# An antibody Fv against a PDZ domain of human MAGI2

A lysine stands on a helix of this PDZ domain, its long, positively charged side chain flanked by a valine and a leucine. The domain belongs to human membrane-associated guanylate kinase, WW and PDZ domain-containing protein 2 (MAGI2), and the binder was a 233-residue antibody Fv. All structures and binding outcomes here came from computation, and none was measured.

Target: STTLKKSNMGFGFTIIGGDEPDEFLQVKSVIPDGPAAQDGKMETGDVIVYINEVCVLGHTHADVVKLFQSVPIGQSVNLVLCRGY

Starting design: VH: QVQLQESGAELMKPGASVKLSCKTSGYTFTSSNMEWLKQRPGHGLEWVGEIITRSGVTKYNEKFKGRATFTADTSSNMAYMQLSSLTTEDSAIYYCARDGTKEPLGMDYWGQGTSVTVSS VL: DIVMTQSPSSLSVSAGEKVTLSCKSSQSLFSFLVEKNLLAWYQQKPGQAPKLLIYGASTRYSGVPDRFTGSGSGTDFTLTISSVQAEDLAVYYCQNNLYPPLTFGAGTKLELK

Predicted structure:
Amino acid sequence: STTLKKSNMGFGFTIIGGDEPDEFLQVKSVIPDGPAAQDGKMETGDVIVYINEVCVLGHTHADVVKLFQSVPIGQSVNLVLCRGY
Amino acid sequence: QVQLQESGAELMKPGASVKLSCKTSGYTFTSSNMEWLKQRPGHGLEWVGEIITRSGVTKYNEKFKGRATFTADTSSNMAYMQLSSLTTEDSAIYYCARDGTKEPLGMDYWGQGTSVTVSS
Amino acid sequence: DIVMTQSPSSLSVSAGEKVTLSCKSSQSLFSFLVEKNLLAWYQQKPGQAPKLLIYGASTRYSGVPDRFTGSGSGTDFTLTISSVQAEDLAVYYCQNNLYPPLTFGAGTKLELK
């Protein structure tokens, strides 16, 4: 898991997937010099499992975008990621 | 074919409550959010709020907080909006609309609208 | 709240003319998460519910004629109709799709000359 603080660049990563109920949302890229890059734990391909205490498996792409966007700049989120099995 | 069918017109008195329904078909109800919108004649569109149909989590425009309540019944594919303490300013057409499921599309399917008239 | 400002409020045109409608947001609508400007355009004809035309600022929704083009980024967006047809006479709304409240502009009414 990791904790990222929102900046004016967001959390410093982009996402892909979640277009169908059985598709996972995954980290597409980690933005250089953003929060995720400075944290150092997140990698491309990581599956997003939890945002804070909310399990997002089965949520749509739009749901997850809204969850991240609703976080104020300066506030942190806890993420649980699952890697490459 | 996706369809959102809203309940019929309502004539209400000030101070009463109204419950509007939105019956969905043609898609997996829990795969999308339901949005509620208000449109007064001659005015633009105002977002009332949304419900995440899978979880029941709601978010309300502050202008309606405390008066609007959204529910969803996944067994019947129905979404509901209850609006309490009605005033003449609540006279409007109310829409349910599906938030897009595949990417941040916006509201790709809308109900036909329910007219609510509040008069003394 | 993100304020959406549309101009002009109304516009009279003849069939075949090219028109451009403006929408400005009080904050950037760019999402770093999805690398898109989360701005939608809707068309509403009298007595009908709105219809989605454009999402992500520039992507046409399925079935929308290619004469409708969305463009812009950040805080400044446009909807262009390359050759207006009679059935395009409607009110057009832009909408913040970035985060709640999902605010709309006041609309631009496209009228027949």
């Amino acid at each position: 898991s990791t904790t990222l603080k929102k900046s004016n660049m967001g959390f410093g990563f982009t996402i892909i997937g979640g277009d169908e109920p059985d598709e996972f949302l995954q980290v597409k890229s980690v933005i250089p010099d953003g929060p995720a890059a400075q944290d150092g734990k997140m990698e491309t391909g990581d599956v997003i499992v939890y945002i804070n205490e909310v399990c997002v498996l089965g949520h749509t792409h739009a749901d997850v975008v809204k969850l991240f966007q609703s976080v104020p700049i300066g506030q942190s989120v806890n993420l649980v990621l699952c890697r490459g099995y | 074919q996706v369809q959102l069918q809203e309940s019929g017109a309502e004539l209400m008195k000030p101070g009463a409550s109204v419950k509007l329904s939105c019956k969905t078909s043609g898609y997996t109800f829990t795969s999308s959010n339901m949005e509620w919108l208000k449109q007064r004649p001659g005015h633009g569109l105002e977002w009332v709020g949304e419900i995440i149909t899978r979880s029941g989590v709601t978010k309300y425009n502050e202008k309606f907080k405390g008066r609007a309540t959204f529910t969803a019944d996944t067994s019947s594919n129905m979404a509901y909006m209850q609006l309490s303490s009605l005033t003449t300013e609540d006279s409007a057409i109310y829409y349910c609309a599906r938030d897009g499921t595949k990417e941040p599309l916006g509201m790709d399917y809308w109900g036909q609208g329910t007219s609510v008239t509040v008069s003394s | 709240d993100i304020v959406m400002t549309q101009s002009p409020s109304s516009l009279s045109v003849s069939a075949g003319e090219k028109v451009t409608l403006s929408c400005k947001s009080s904050q950037s609508l760019f999402s770093f998460l999805v690398e898109k400007n989360l701005l939608a355009w809707y068309q509403q004809k009298p007595g009908q519910a709105p219809k989605l035309l454009i999402y992500g600022a520039s992507t046409r929704y399925s079935g929308v004629p290619d004469r409708f083009t969305g463009s812009g980024s950040g805080t400044d967006f446009t909807l262009t109709i390359s050759s207006v047809q009679a059935e395009d006479l409607a009110v057009y709304y832009c909408q913040n799709n970035l985060y709640p409240p999902l605010t709309f502009g006041a609309g631009t009414k496209l009228e027949l000359k």

Numbering is sequential along each chain. Each variant was made from, and compared with, the best design at that point, called the parent.

## CDR-H2 and the VL loops

The first variant carried VH V57I, which enlarged a hydrophobic side chain in CDR-H2. The starting design could not be placed reliably on the target, so the valine had no known partners. Predicted binding was unchanged, and the edit was not kept. The placement remained uncertain, leaving no contacts to interpret.

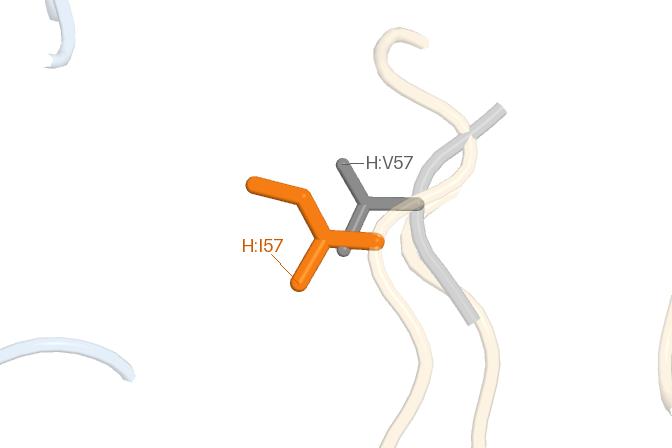
VH V57I, with no target residue near enough to draw; close-ups show the old side chain in gray, the new one in orange and target residues in blue. Dashes in these pictures mark polar contacts in a single prediction; a bond that most other predictions lack is treated as absent in the text.

VH R54Y/VL E35H replaced charged residues in CDR-H2 and CDR-L1 with rings, again at positions without known partners. This variant underperformed in silico and was dropped. It had no dependable binding mode either, so the loss could not be traced to a contact or to one edit.

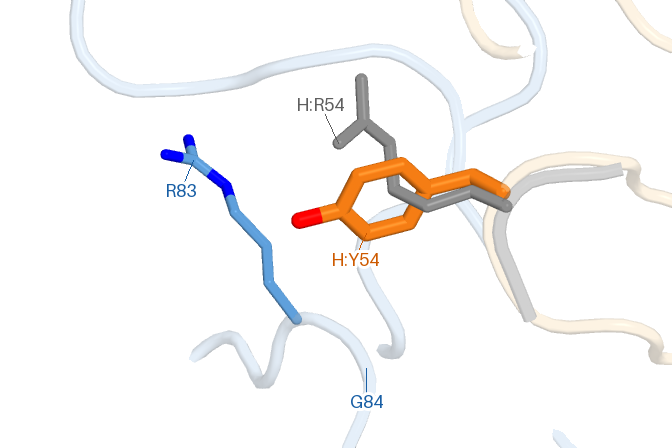
VH R54Y with target R83 and G84, the parent superimposed on the variant's pose.

VL L98Q put a polar amide in CDR-L3 in place of a leucine whose contacts were likewise unknown. The modelled interface improved, and this variant became the parent. The Fv now settled into a definite position, with VL Q98 just grazing target Q69. So faint a contact hardly explained the gain, though glutamine may have suited a partly exposed spot better than leucine.

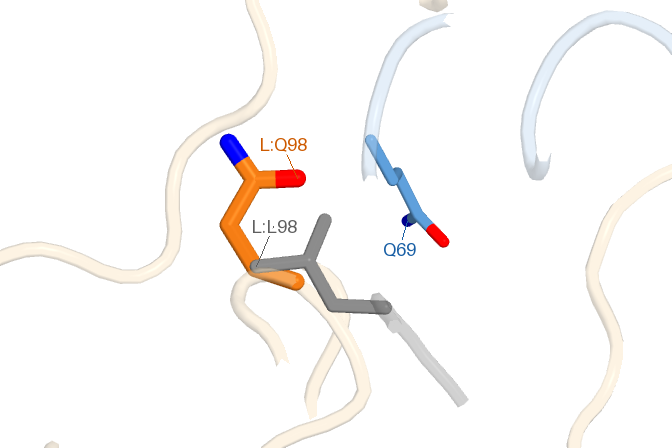
VL L98Q with target Q69.

## The helix around target K66

In the new parent, VH E50 lay against target K66 and formed a salt bridge with it, while VH V57 rested on target L67. The next variant altered both, as VH E50Y/V57I. Predicted affinity increased, and both edits were carried forward.

VH Y50 still lay along K66 but now hydrogen-bonded to its backbone. VH I57 reached target V54 as well as L67, and VH N33 came into contact with K66. A lysine offers a hydrocarbon stem as well as a charge, so covering that stem and the neighboring hydrophobic patch plausibly outweighed the lost salt bridge. Neither edit could take sole credit, since V57I had been tried alone only in a design with no settled position.

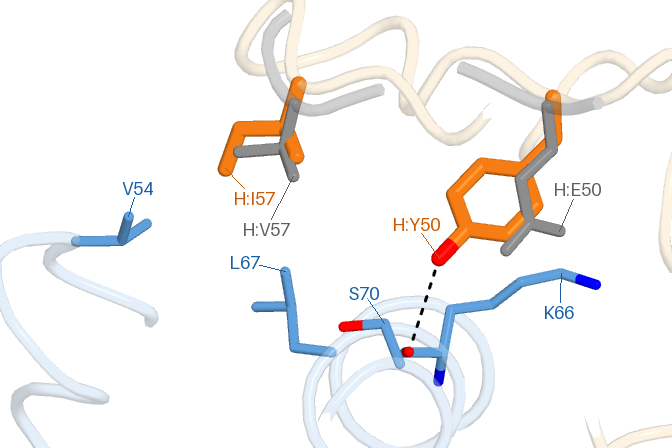
VH E50Y/V57I with target V54, K66, L67 and S70.

VH N33I exchanged the CDR-H1 asparagine that now touched target K66 for a nonpolar residue of similar size. The edit was predicted to boost binding and joined the parent. The isoleucine kept the K66 contact and added target A62. An alanine methyl group and a lysine stem probably made better partners for a hydrocarbon than for an amide, which is costly to strip of water.

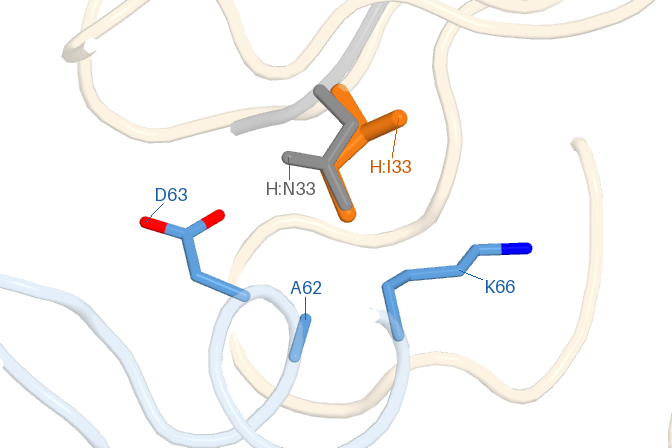
VH N33I with target A62, D63 and K66.

VH I33K then placed a long, charged side chain where the isoleucine met target A62 and K66. Predicted binding was sharply reduced, and I33 stayed. The Fv could no longer be positioned with any certainty. A positive charge crowded against K66 was the likely cause, consistent with the order at this position: isoleucine, then asparagine, then lysine.

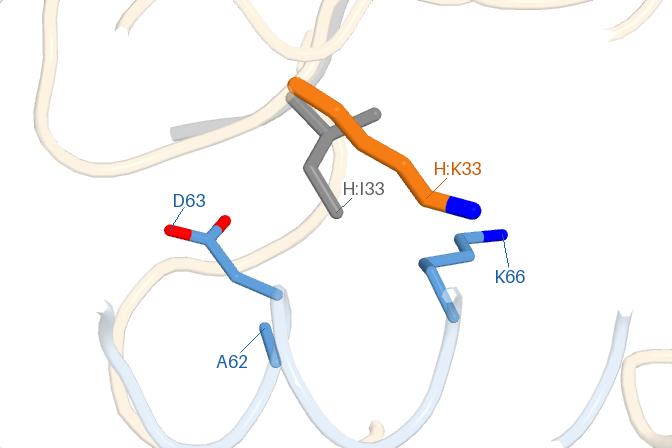
VH I33K superimposed on the parent's pose, with target A62, D63 and K66.

## CDR-H3, CDR-L1 and the groove

VH P104R/VL F30Y replaced a CDR-H3 proline that touched target V65 and a CDR-L1 phenylalanine that had no consistent partner. The pair outperformed the parent in silico, and both edits were adopted.

Neither new side chain held a lasting contact with the target. Nearby, however, VH L105 gained target A62, and VH E103 moved against target D19 despite their shared negative charge. Removing the proline may have let CDR-H3 settle differently, but the contacts gave no clear explanation and the edits were not tested separately.

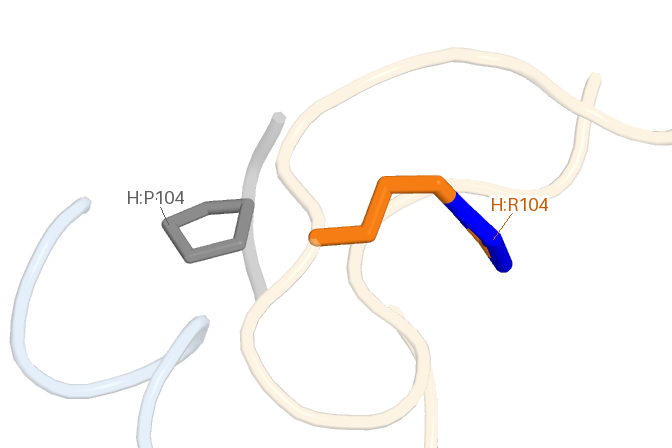
VH P104R, with the parent superimposed on the variant's pose and no target residue near enough to draw.

The next variant was VH E35G/VL L33I. VH E35 had formed a salt bridge with target K66. VL L33 had sat among target F13, I15, V65 and F68, between strand and helix, with a main-chain hydrogen bond to I15. The modelled interface deteriorated, and the variant was discarded.

The glycine lost touch with the target. The isoleucine preserved the hydrogen bond and most of the packing but no longer reached V65, while VH K102 gained a main-chain hydrogen bond to target A62. Either the missing countercharge for K66 or a poorer fit in the groove could have caused the decline.

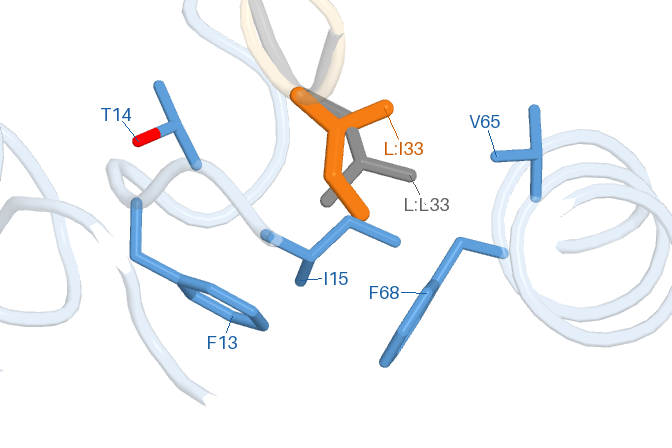
VL L33I with target F13, T14, I15, V65 and F68.

## The rim of the site

VH S55A removed a CDR-H2 hydroxyl that hydrogen-bonded to target H59. Predicted affinity stayed about level, so the serine remained. The alanine only brushed H59, suggesting that the hydrogen bond was worth little, as is common where water can supply a replacement.

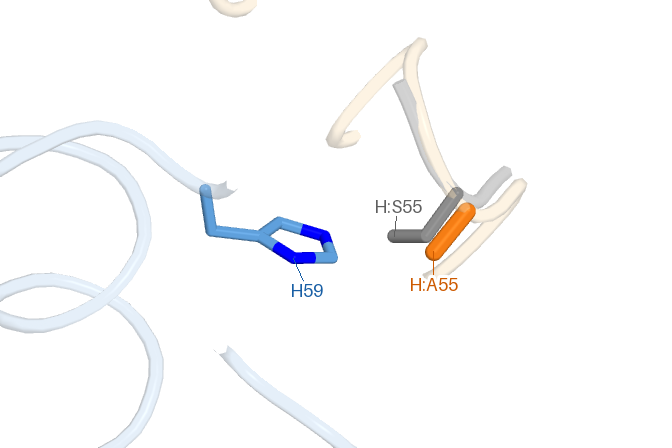
VH S55A with target H59.

VH S32A/VL L102E changed a CDR-H1 serine without a stable partner and a CDR-L3 leucine that only skimmed target K66. In silico, the variant matched the parent and did not replace it. VH A32 made no lasting contact. VL E102 formed a salt bridge with K66, but VH L105 lost its contact with target V65, and the two effects may have cancelled.

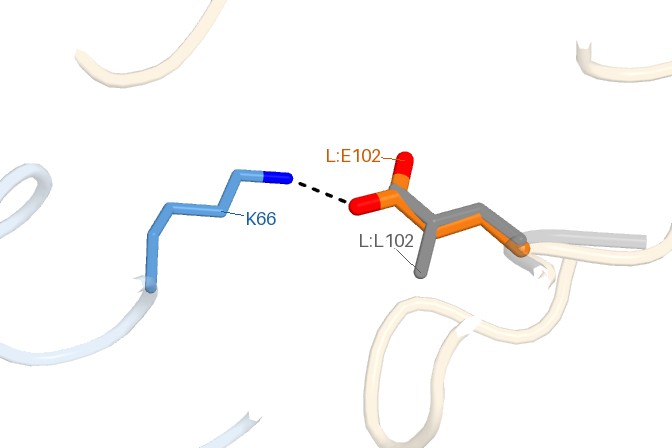
VL L102E with target K66.

In VH E103Y/VL F32R, the glutamate being replaced had lain against target H61 and the like-charged D19, and the phenylalanine against target M9 and I31. Predicted affinity decreased, and neither edit was retained.

VH Y103 removed the like-charge pairing, kept both neighbors, and added packing and a hydrogen bond at the backbone of target G17. VL R32 still touched M9 and I31. Placing a charge on that hydrophobic patch seemed the likelier liability, although without single edits the tyrosine could not be cleared.

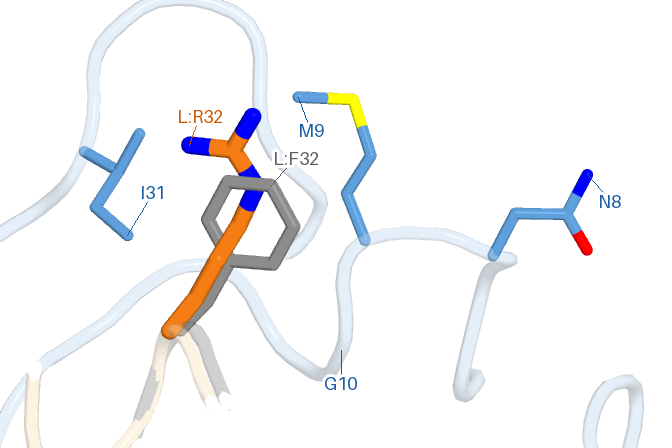
VL F32R with target N8, M9, G10 and I31.

VL L102E was then tried alone, again replacing the leucine at the fringe of target K66. Predicted binding was essentially unchanged, and the parent stood. The salt bridge reappeared and VH L105 again lost target V65, tying both changes to this edit. With VH E35 and D99 already paired with K66, another acid probably had little to add.

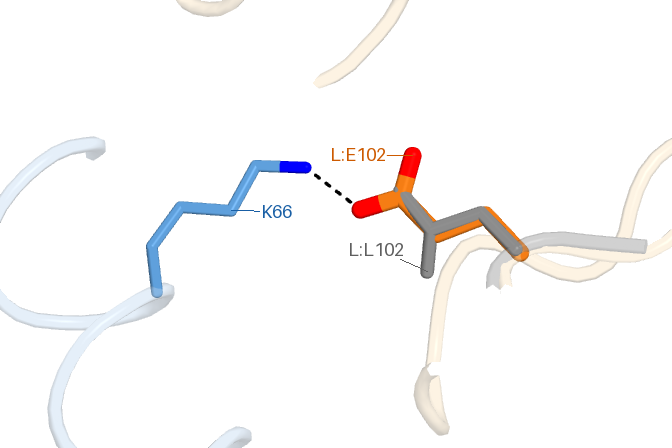
VL L102E as a single edit, with target K66.

VH S32A was also tested by itself, at a serine that had no regular contact with the target. The modelled interface neither improved nor deteriorated, and the edit was left out. The alanine found no partner either, as expected for a position outside the contact surface.

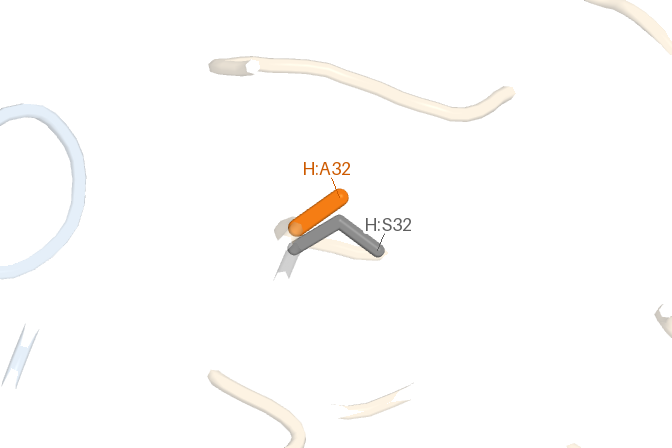
VH S32A, with no target residue near enough to draw.

VL N97L altered a CDR-L3 residue that hydrogen-bonded to target Q69 through its backbone. The variant performed much like the parent in silico and was not adopted. Leucine made the same bond, which needed no particular side-chain group.

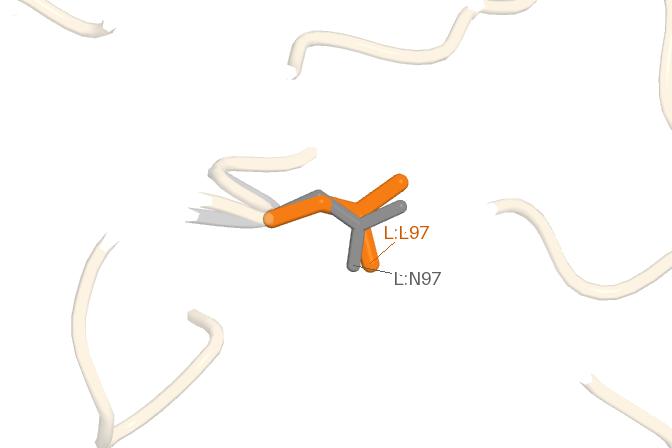
VL N97L, with no target residue near enough to draw.

VH S55T/VL N97T introduced threonine in place of the residues that hydrogen-bonded to target H59 and Q69, respectively. Together the edits were predicted to diminish binding, and they were set aside.

VL T97 kept the backbone bond, whereas VH T55 made only slight contact with H59. The adjacent VH R54 gave up its packing and hydrogen bond at target G58 and formed a salt bridge with target D63. Losing the H59 bond was unlikely to be the whole cause, because S55A had been tolerated. Threonine's branch close to the backbone may have disturbed either loop, with the shift of R54 hinting at CDR-H2.

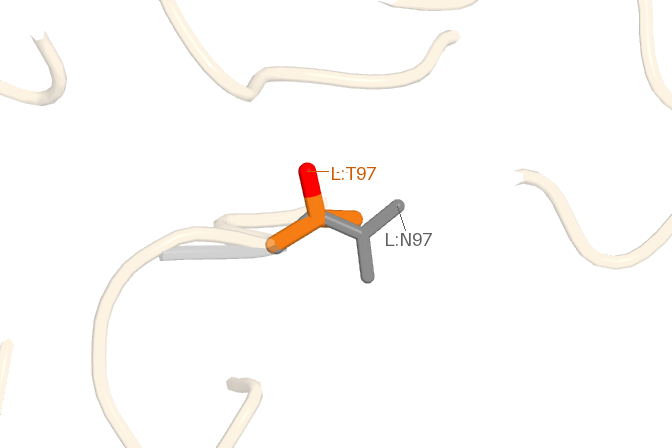
VL N97T, with no target residue near enough to draw.

## The complex and its site

The best design was the variant that introduced VH P104R/VL F30Y. In all, it carried VH N33I/E50Y/V57I/P104R and VL F30Y/L98Q. Its predicted binding was far better than that of the start, and its interface was modelled with confidence.

Final design: VH: QVQLQESGAELMKPGASVKLSCKTSGYTFTSSIMEWLKQRPGHGLEWVGYIITRSGITKYNEKFKGRATFTADTSSNMAYMQLSSLTTEDSAIYYCARDGTKERLGMDYWGQGTSVTVSS VL: DIVMTQSPSSLSVSAGEKVTLSCKSSQSLYSFLVEKNLLAWYQQKPGQAPKLLIYGASTRYSGVPDRFTGSGSGTDFTLTISSVQAEDLAVYYCQNNQYPPLTFGAGTKLELK

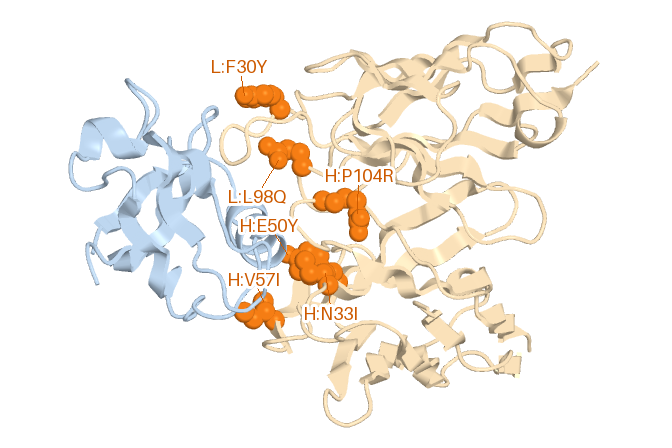
The final complex, with the target in pale blue, the binder in pale orange and side chains that differ from the start as orange spheres.

The predictions favored surrounding target K66 with both hydrophobic and acidic side chains. VH I33 and Y50 lay along it, while VH E35 and D99 paired with its charge. Nonpolar residues covered the adjoining surface, with VH I52 and I57 on target L67 and VH L105 on target A62 and V65.

Across the groove, the favored design placed VL L33 among target F13, I15, V65 and F68, and VL F32 on target M9 and I31. Support for these choices came only from paired edits. Salt bridges from VH K102 to target E20 and from VL E35 to target K28 completed the site, though neither was tested in isolation.

The clearest thing to avoid was a lysine at VH 33, beside target K66. The predictions also argued, less directly, against removing the VH E35 acid, reshaping VL L33, putting a charge at VL 32 or using threonine at VH 55 and VL 97. An extra acid at VL 102 brought no predicted gain. What the predictions favored was close nonpolar packing along the helix, with the charge of K66 still answered by nearby acids.